# Mutations in a nanobody designed against a Nocardioides DUF1990 family protein

The target is a DUF1990 family protein from Nocardioides.

Target sequence: MAVELVLTRSDGDRRRHDLDGVGTIRRGGWWSRSCELVPVEGPPLTAAPQGRMGRAAVATDTAGVTVGRFAQKGLLTHGGELVWRDRPLRVRSEALVTTRYSVSDGDTALLEVRATGRGRTPARVSLHHERVDPGLVLFSLWLVQDFIAQDSSAG

Starting nanobody, numbered sequentially along the chain: QVQLVESGGGLVQPGGSLRLSCVDSRSLVSKRRPNWYRQAPGKERELVAALSRSGSTNYADSVKGRFTISRDNAKNTVYLQMRDLKPEDTAVYYCNLLDLRRLEFSPWGQGTQVTVSS

Backbone model:
């Protein structure tokens, strides 16, 4: 199943992007790479880079508990390992295309993110499984946008 | 629990029209994102049309301009209006509802056969 959802900027708030019916991503401060991930149901999560080199990222709940953890393993792209609510997943670039990443559980694809520009909208997510955690979708969108922002600042 | 029943298929000549219907016995059409898929013999099931909560539509390139997805929330029904039908549109058509809060797709129904032949 490959239904596509589009991340769009909210009217009147340049820091807020909406994934129709699923939730929102709200950027923190002026230069912050961290974002609040706000699903329609459930408490918000904070997504932030971790470590000096920006090669890791975490999602934490309001009590400060880690819900998701990403560690980059790729040298040519930002792909790597993701543990989401204790479920080991893998983040991979699509054939070295730096704006397209998939998230899978072993050989089972869950979602694919397509981002454009410098980590800004529009961005799209394709759903490849009959059920996907909304928090994972929002985190994955933020993560790929952050990958692209890192690439743009390096260049 | 979602139970979807597709209908309105049949045999039609090229250039003809059909309107497919999909009735949801659990009255969830207004709360979910409706989609239509099709599966031709020997091919994988493919997305044909999707309708967002805001009323925005998305279509496969092969049907854009010829097919229209819509819904009637009062009747718990999703429609696919097909015009200018072509032999390559021959397939079993399925509707589906996506629960955006859970990001969960409904189970598949039986589908409805559309056959376009001269």

All structures and binding outcomes here are computational predictions, and none has been measured.

1. Mutating the binder's Glu104 to Arg, in CDR3, is predicted to be deleterious. The glutamate lies against the target's Arg131. Arginine keeps that contact but brings two positive charges together, and their repulsion is the likely cost. Elsewhere, binder Arg102 gains a salt bridge to target Glu41 and binder Trp108 meets target Glu130, while binder Leu98 loses touch with target Leu127. The starting design remains the baseline.

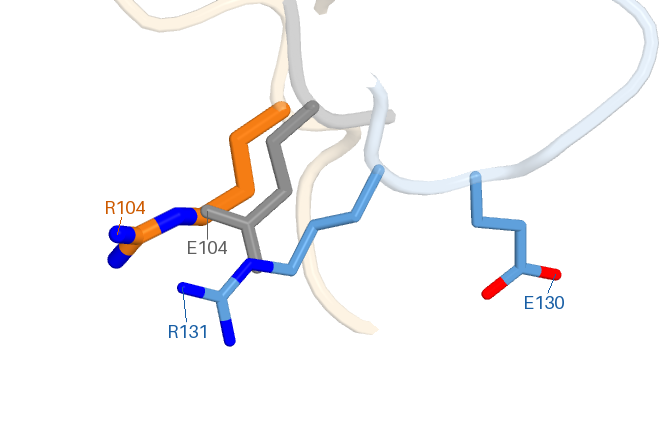
Glu104 to Arg beside target Glu130 and Arg131, with the old side chain in gray, the new one in orange and target residues in blue. Each close-up shows one of several predicted models, with close polar atoms joined by dashes; the text goes by what most predictions agree on, which may be fewer bonds.

2. Phe105 to Tyr, also in CDR3, scores far below the baseline. The phenylalanine sits among the target's Met1, Val3, Leu127 and Glu130, and its backbone hydrogen-bonds to that of Glu130. With tyrosine, the nanobody cannot be placed reliably, so the new contacts are unknown. One possibility is that this largely nonpolar patch leaves the added hydroxyl without room or a partner.

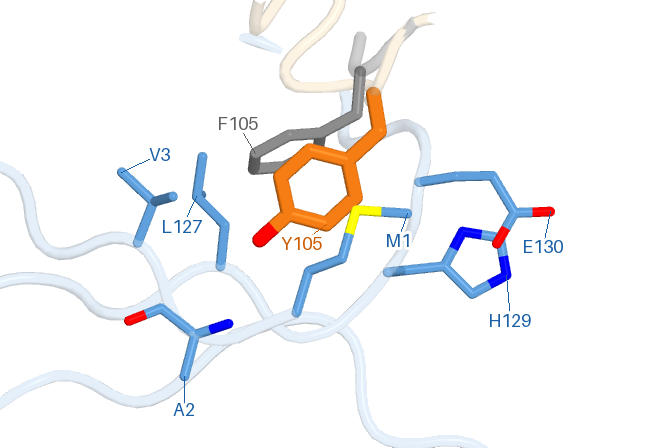
Phe105 to Tyr, overlaid on the baseline pose, with target Met1, Ala2, Val3, Leu127, His129 and Glu130.

3. With Leu100 to Tyr in CDR3, the modelled interaction gets much weaker. Leucine rests on the target's Gly21 and Val22, where glycine's lack of a side chain allows a close approach to the backbone. The variant has no dependable binding pose, but a rigid aromatic ring may be too bulky for so close a fit.

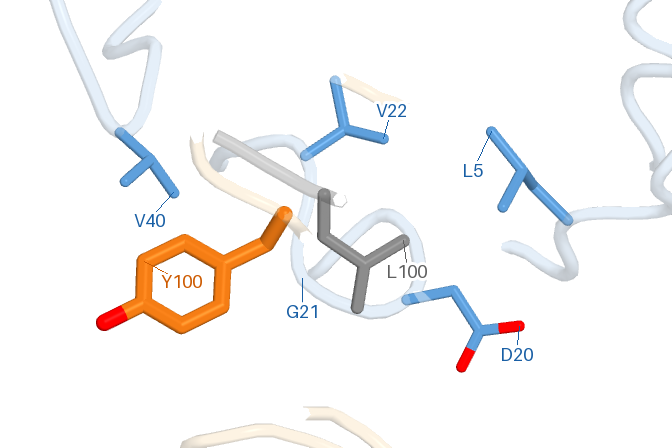
Leu100 to Tyr, with target Leu5, Asp20, Gly21, Val22 and Val40.

4. Changing the binder's Phe105 to Ile is predicted to impair binding severely. How the variant meets the target is uncertain. Isoleucine is still hydrophobic, but it is shorter and branches near the backbone, so it probably cannot cover the target's Met1, Val3 and Leu127 as the flat ring does. Together with the tyrosine result, this suggests that both shape and nonpolar character matter here.

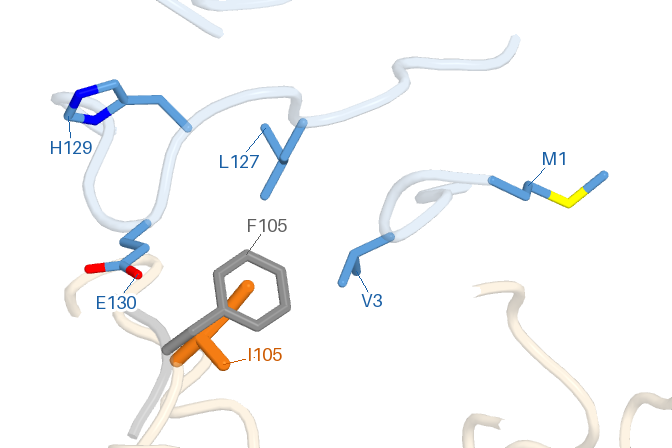
Phe105 to Ile, with target Met1, Val3, Leu127, His129 and Glu130.

5. Arg101 to Ser, in CDR3, is predicted to be strongly deleterious. The arginine lies along Val40 and Glu41 in a target loop and forms a salt bridge with Glu41. No trustworthy pose emerges for serine, which is uncharged and presumably too short to replace either interaction.

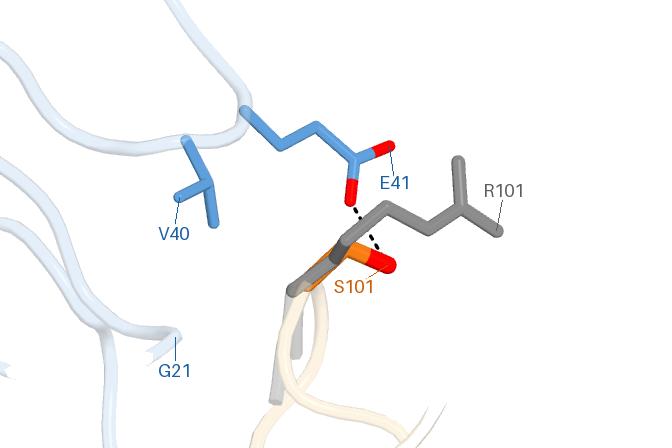
Arg101 to Ser, with target Gly21, Val40 and Glu41.

6. Tyr59 to Ser, in CDR2, is predicted to improve binding. The tyrosine has no consistent contact with the target, and the serine only grazes the target's Met1. A smaller side chain may leave more room for that end of the target chain, but the contacts do not explain the gain. Ser59 is carried forward in the new baseline.

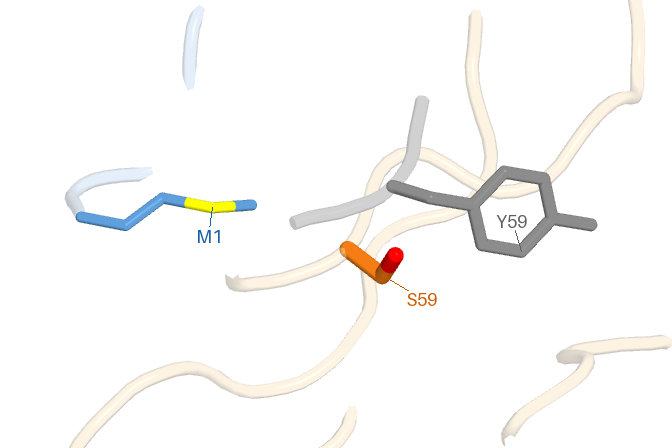
Tyr59 to Ser, with target Met1.

7. Arg33 to Gln, in CDR1, scores above the Ser59 baseline. Although Arg33 hydrogen-bonds to the backbone of target Glu4 in the starting design, in this baseline it merely brushes target Leu5. Glutamine lightly touches both Val3 and Leu5, and the binder's Arg53 regains a contact with target Gly21 seen at the start. The shorter, neutral side chain may settle more easily beside this target strand, though such faint contacts are thin evidence. Gln33 joins Ser59 in the baseline.

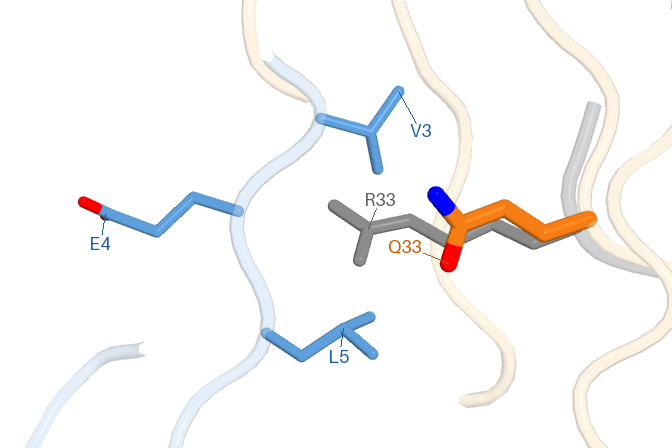
Arg33 to Gln, with target Val3, Glu4 and Leu5.

8. The modelled interaction becomes far weaker on changing the binder's Leu100 to Trp. In the current baseline, leucine fits against the target's Leu5 as well as Gly21 and Val22. Tryptophan, like tyrosine in round 3, leaves the complex without a reliable arrangement, which supports the inference that this site has too little space for a large ring.

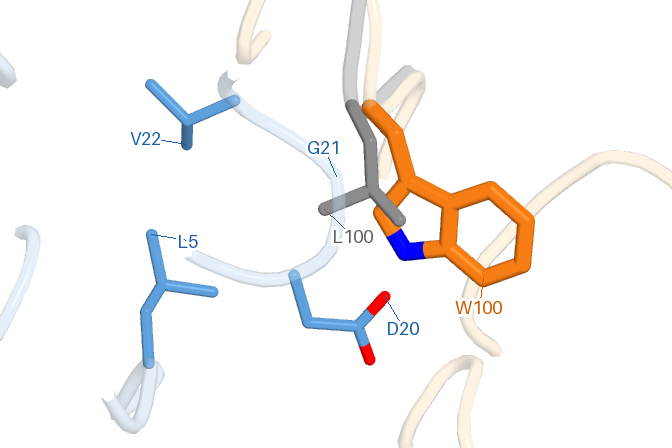
Leu100 to Trp, with target Leu5, Asp20, Gly21 and Val22.

9. Leu100 to Met is predicted to be neutral. Methionine keeps the contacts with the target's Leu5, Gly21 and Val22, probably because its flexible, nonpolar chain can occupy about the same space as leucine. The baseline's salt bridge between binder Arg102 and target Glu41 is lost, with no clear net cost. Leu100 stays.

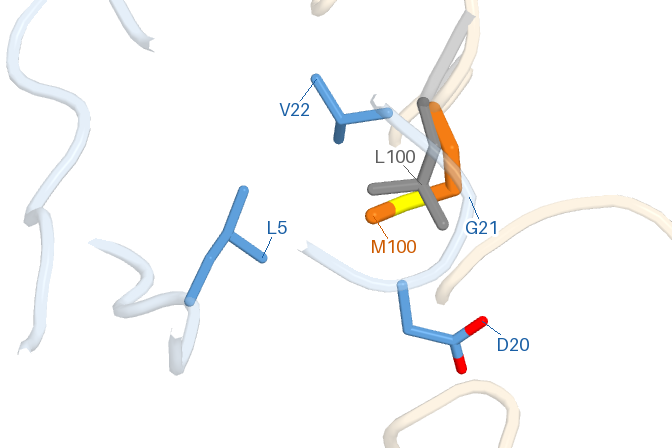
Leu100 to Met, with target Leu5, Asp20, Gly21 and Val22.

10. Changing the binder's Glu104 to Gln scores about level with the baseline. Glutamine has glutamate's length without its charge, and it still lies against the target's Arg131. A negative charge therefore seems unnecessary here, even though a positive one is disfavored in round 1. The baseline keeps Glu104.

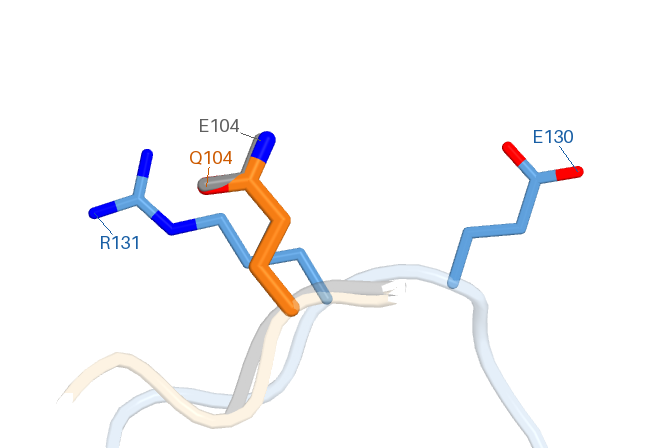
Glu104 to Gln, with target Glu130 and Arg131.

11. Arg102 to Gly, in CDR3, is predicted to impair binding greatly. The mutation removes the side chain that forms a salt bridge with target Glu41, and the variant's position on the target is unresolved. Since round 9 loses that bridge without a clear penalty, its loss may be only part of the cause. Glycine could also make the binder's loop too flexible to hold its neighbors in place.

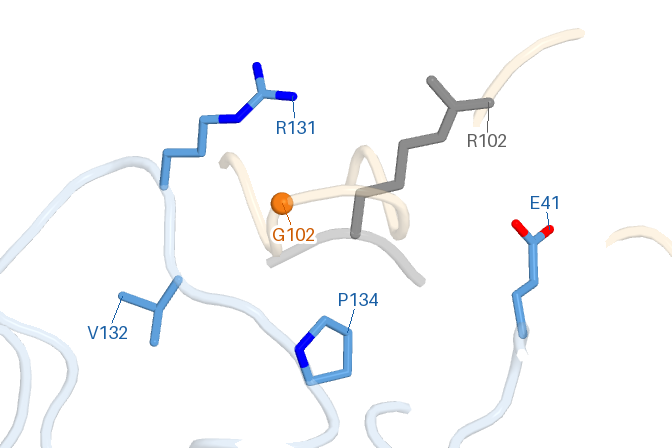
Arg102 to Gly, with target Glu41, Arg131, Val132 and Pro134.

12. With Arg101 to His, the nanobody scores far below the baseline. Here the arginine leans on target Val40 and pairs its charge with Glu41, whereas histidine yields no reliable model of the complex. Being shorter and mostly uncharged at neutral pH, histidine is probably a poor substitute in that salt bridge.

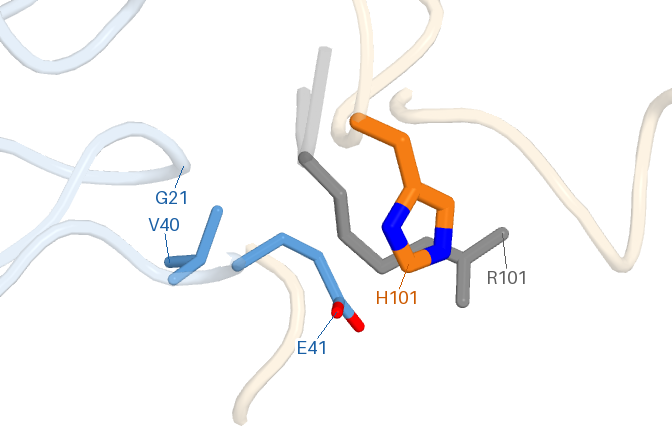
Arg101 to His, with target Gly21, Val40 and Glu41.

13. Arg101 to Asn makes the modelled interaction much weaker. The variant's contacts cannot be assigned with confidence. Asparagine can donate hydrogen bonds, but it lacks arginine's reach and charge, so polarity alone appears insufficient beside the target's Val40 and Glu41.

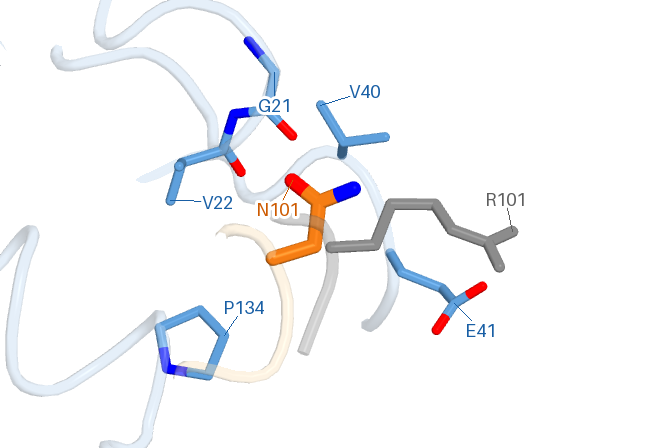
Arg101 to Asn, overlaid on the baseline pose, with target Gly21, Val22, Val40, Glu41 and Pro134.

14. Arg101 to Met is predicted to be highly deleterious. Methionine resembles arginine's long nonpolar stem and could in principle cover target Val40, but it cannot form the salt bridge to Glu41, and the pose is again uncertain. Taken with serine, histidine and asparagine, this points to a need for a positive charge on a long side chain.

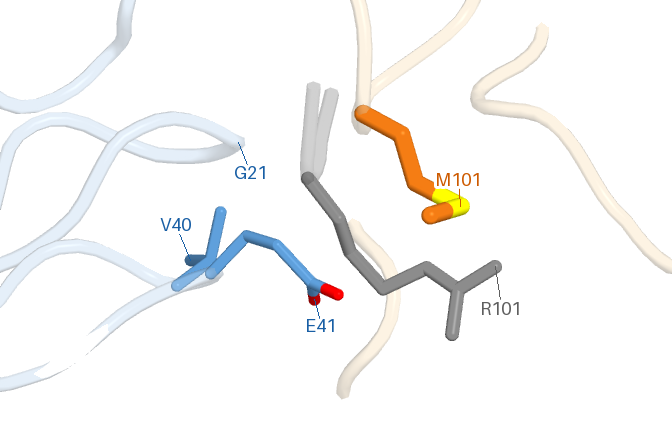
Arg101 to Met, with target Gly21, Val40 and Glu41.

15. Mutating the binder's Arg102 to Tyr scores far below the baseline. Tyrosine settles against the target's Arg131 in place of the salt bridge to Glu41, and the binder's Arg101 loses its contact with target Val40. The new contact apparently does not make up for these losses. As with glycine, part of the cost may come from disturbing the neighboring loop residues.

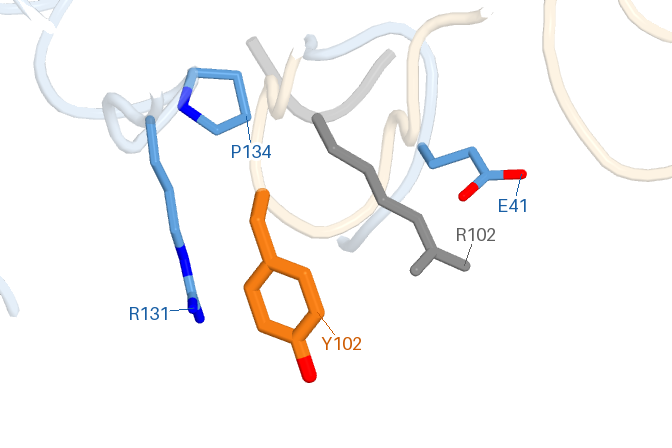
Arg102 to Tyr, with target Glu41, Arg131 and Pro134.

16. Glu104 to Asn in the binder is predicted to impair binding sharply. The glutamate rests against target Arg131, while the variant cannot be positioned with any certainty. Asparagine has the same amide as the tolerated glutamine but is one methylene shorter, so it may fail to reach Arg131 or may favor a different loop shape. The baseline is unchanged.

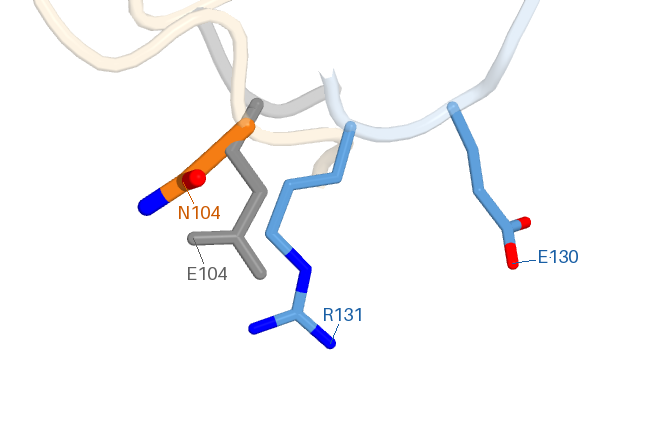
Glu104 to Asn, overlaid on the baseline pose, with target Glu130 and Arg131.

The best design overall is the baseline from round 7, carrying Tyr59 to Ser and Arg33 to Gln. It scores far above the starting design, and its interface is predicted with confidence.

Final sequence: QVQLVESGGGLVQPGGSLRLSCVDSRSLVSKRQPNWYRQAPGKERELVAALSRSGSTNSADSVKGRFTISRDNAKNTVYLQMRDLKPEDTAVYYCNLLDLRRLEFSPWGQGTQVTVSS

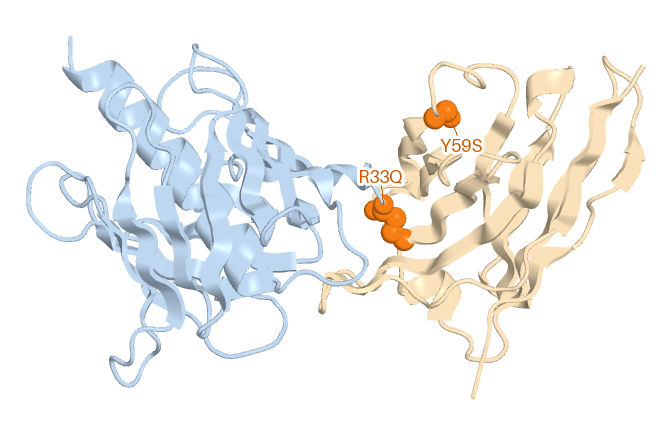
The whole final complex, with the target in pale blue, the binder in pale orange and the side chains of Gln33 and Ser59 as orange spheres.

The predictions favor a binder whose CDR3 carries the interface through closely fitted nonpolar side chains. They favor phenylalanine at 105, against the target's Val3 and Leu127, and leucine or methionine at 100, against Leu5, Gly21 and Val22. Binder Leu103 covers target Val22, Pro134 and Val137, and the backbones of Leu103 and Phe105 hydrogen-bond to those of target Val132 and Glu130, respectively. Binder Leu47 meets target Val3, binder Leu98 meets target Leu127, and binder Arg53 forms a salt bridge with target Asp20, although these positions, like 103, are untested by mutation.

Facing the target's Glu41, the predictions favor arginine at both 101 and 102. Beside the target's Arg131, position 104 suits glutamate or glutamine, with length apparently more important than negative charge. The changes to avoid are large rings at 100, tyrosine or isoleucine at 105, uncharged replacements at 101 or 102, and arginine or asparagine at 104. The predicted gains come from the edge of the interface, where the smaller, uncharged polar side chains of Gln33 and Ser59 are preferred despite touching the target only lightly.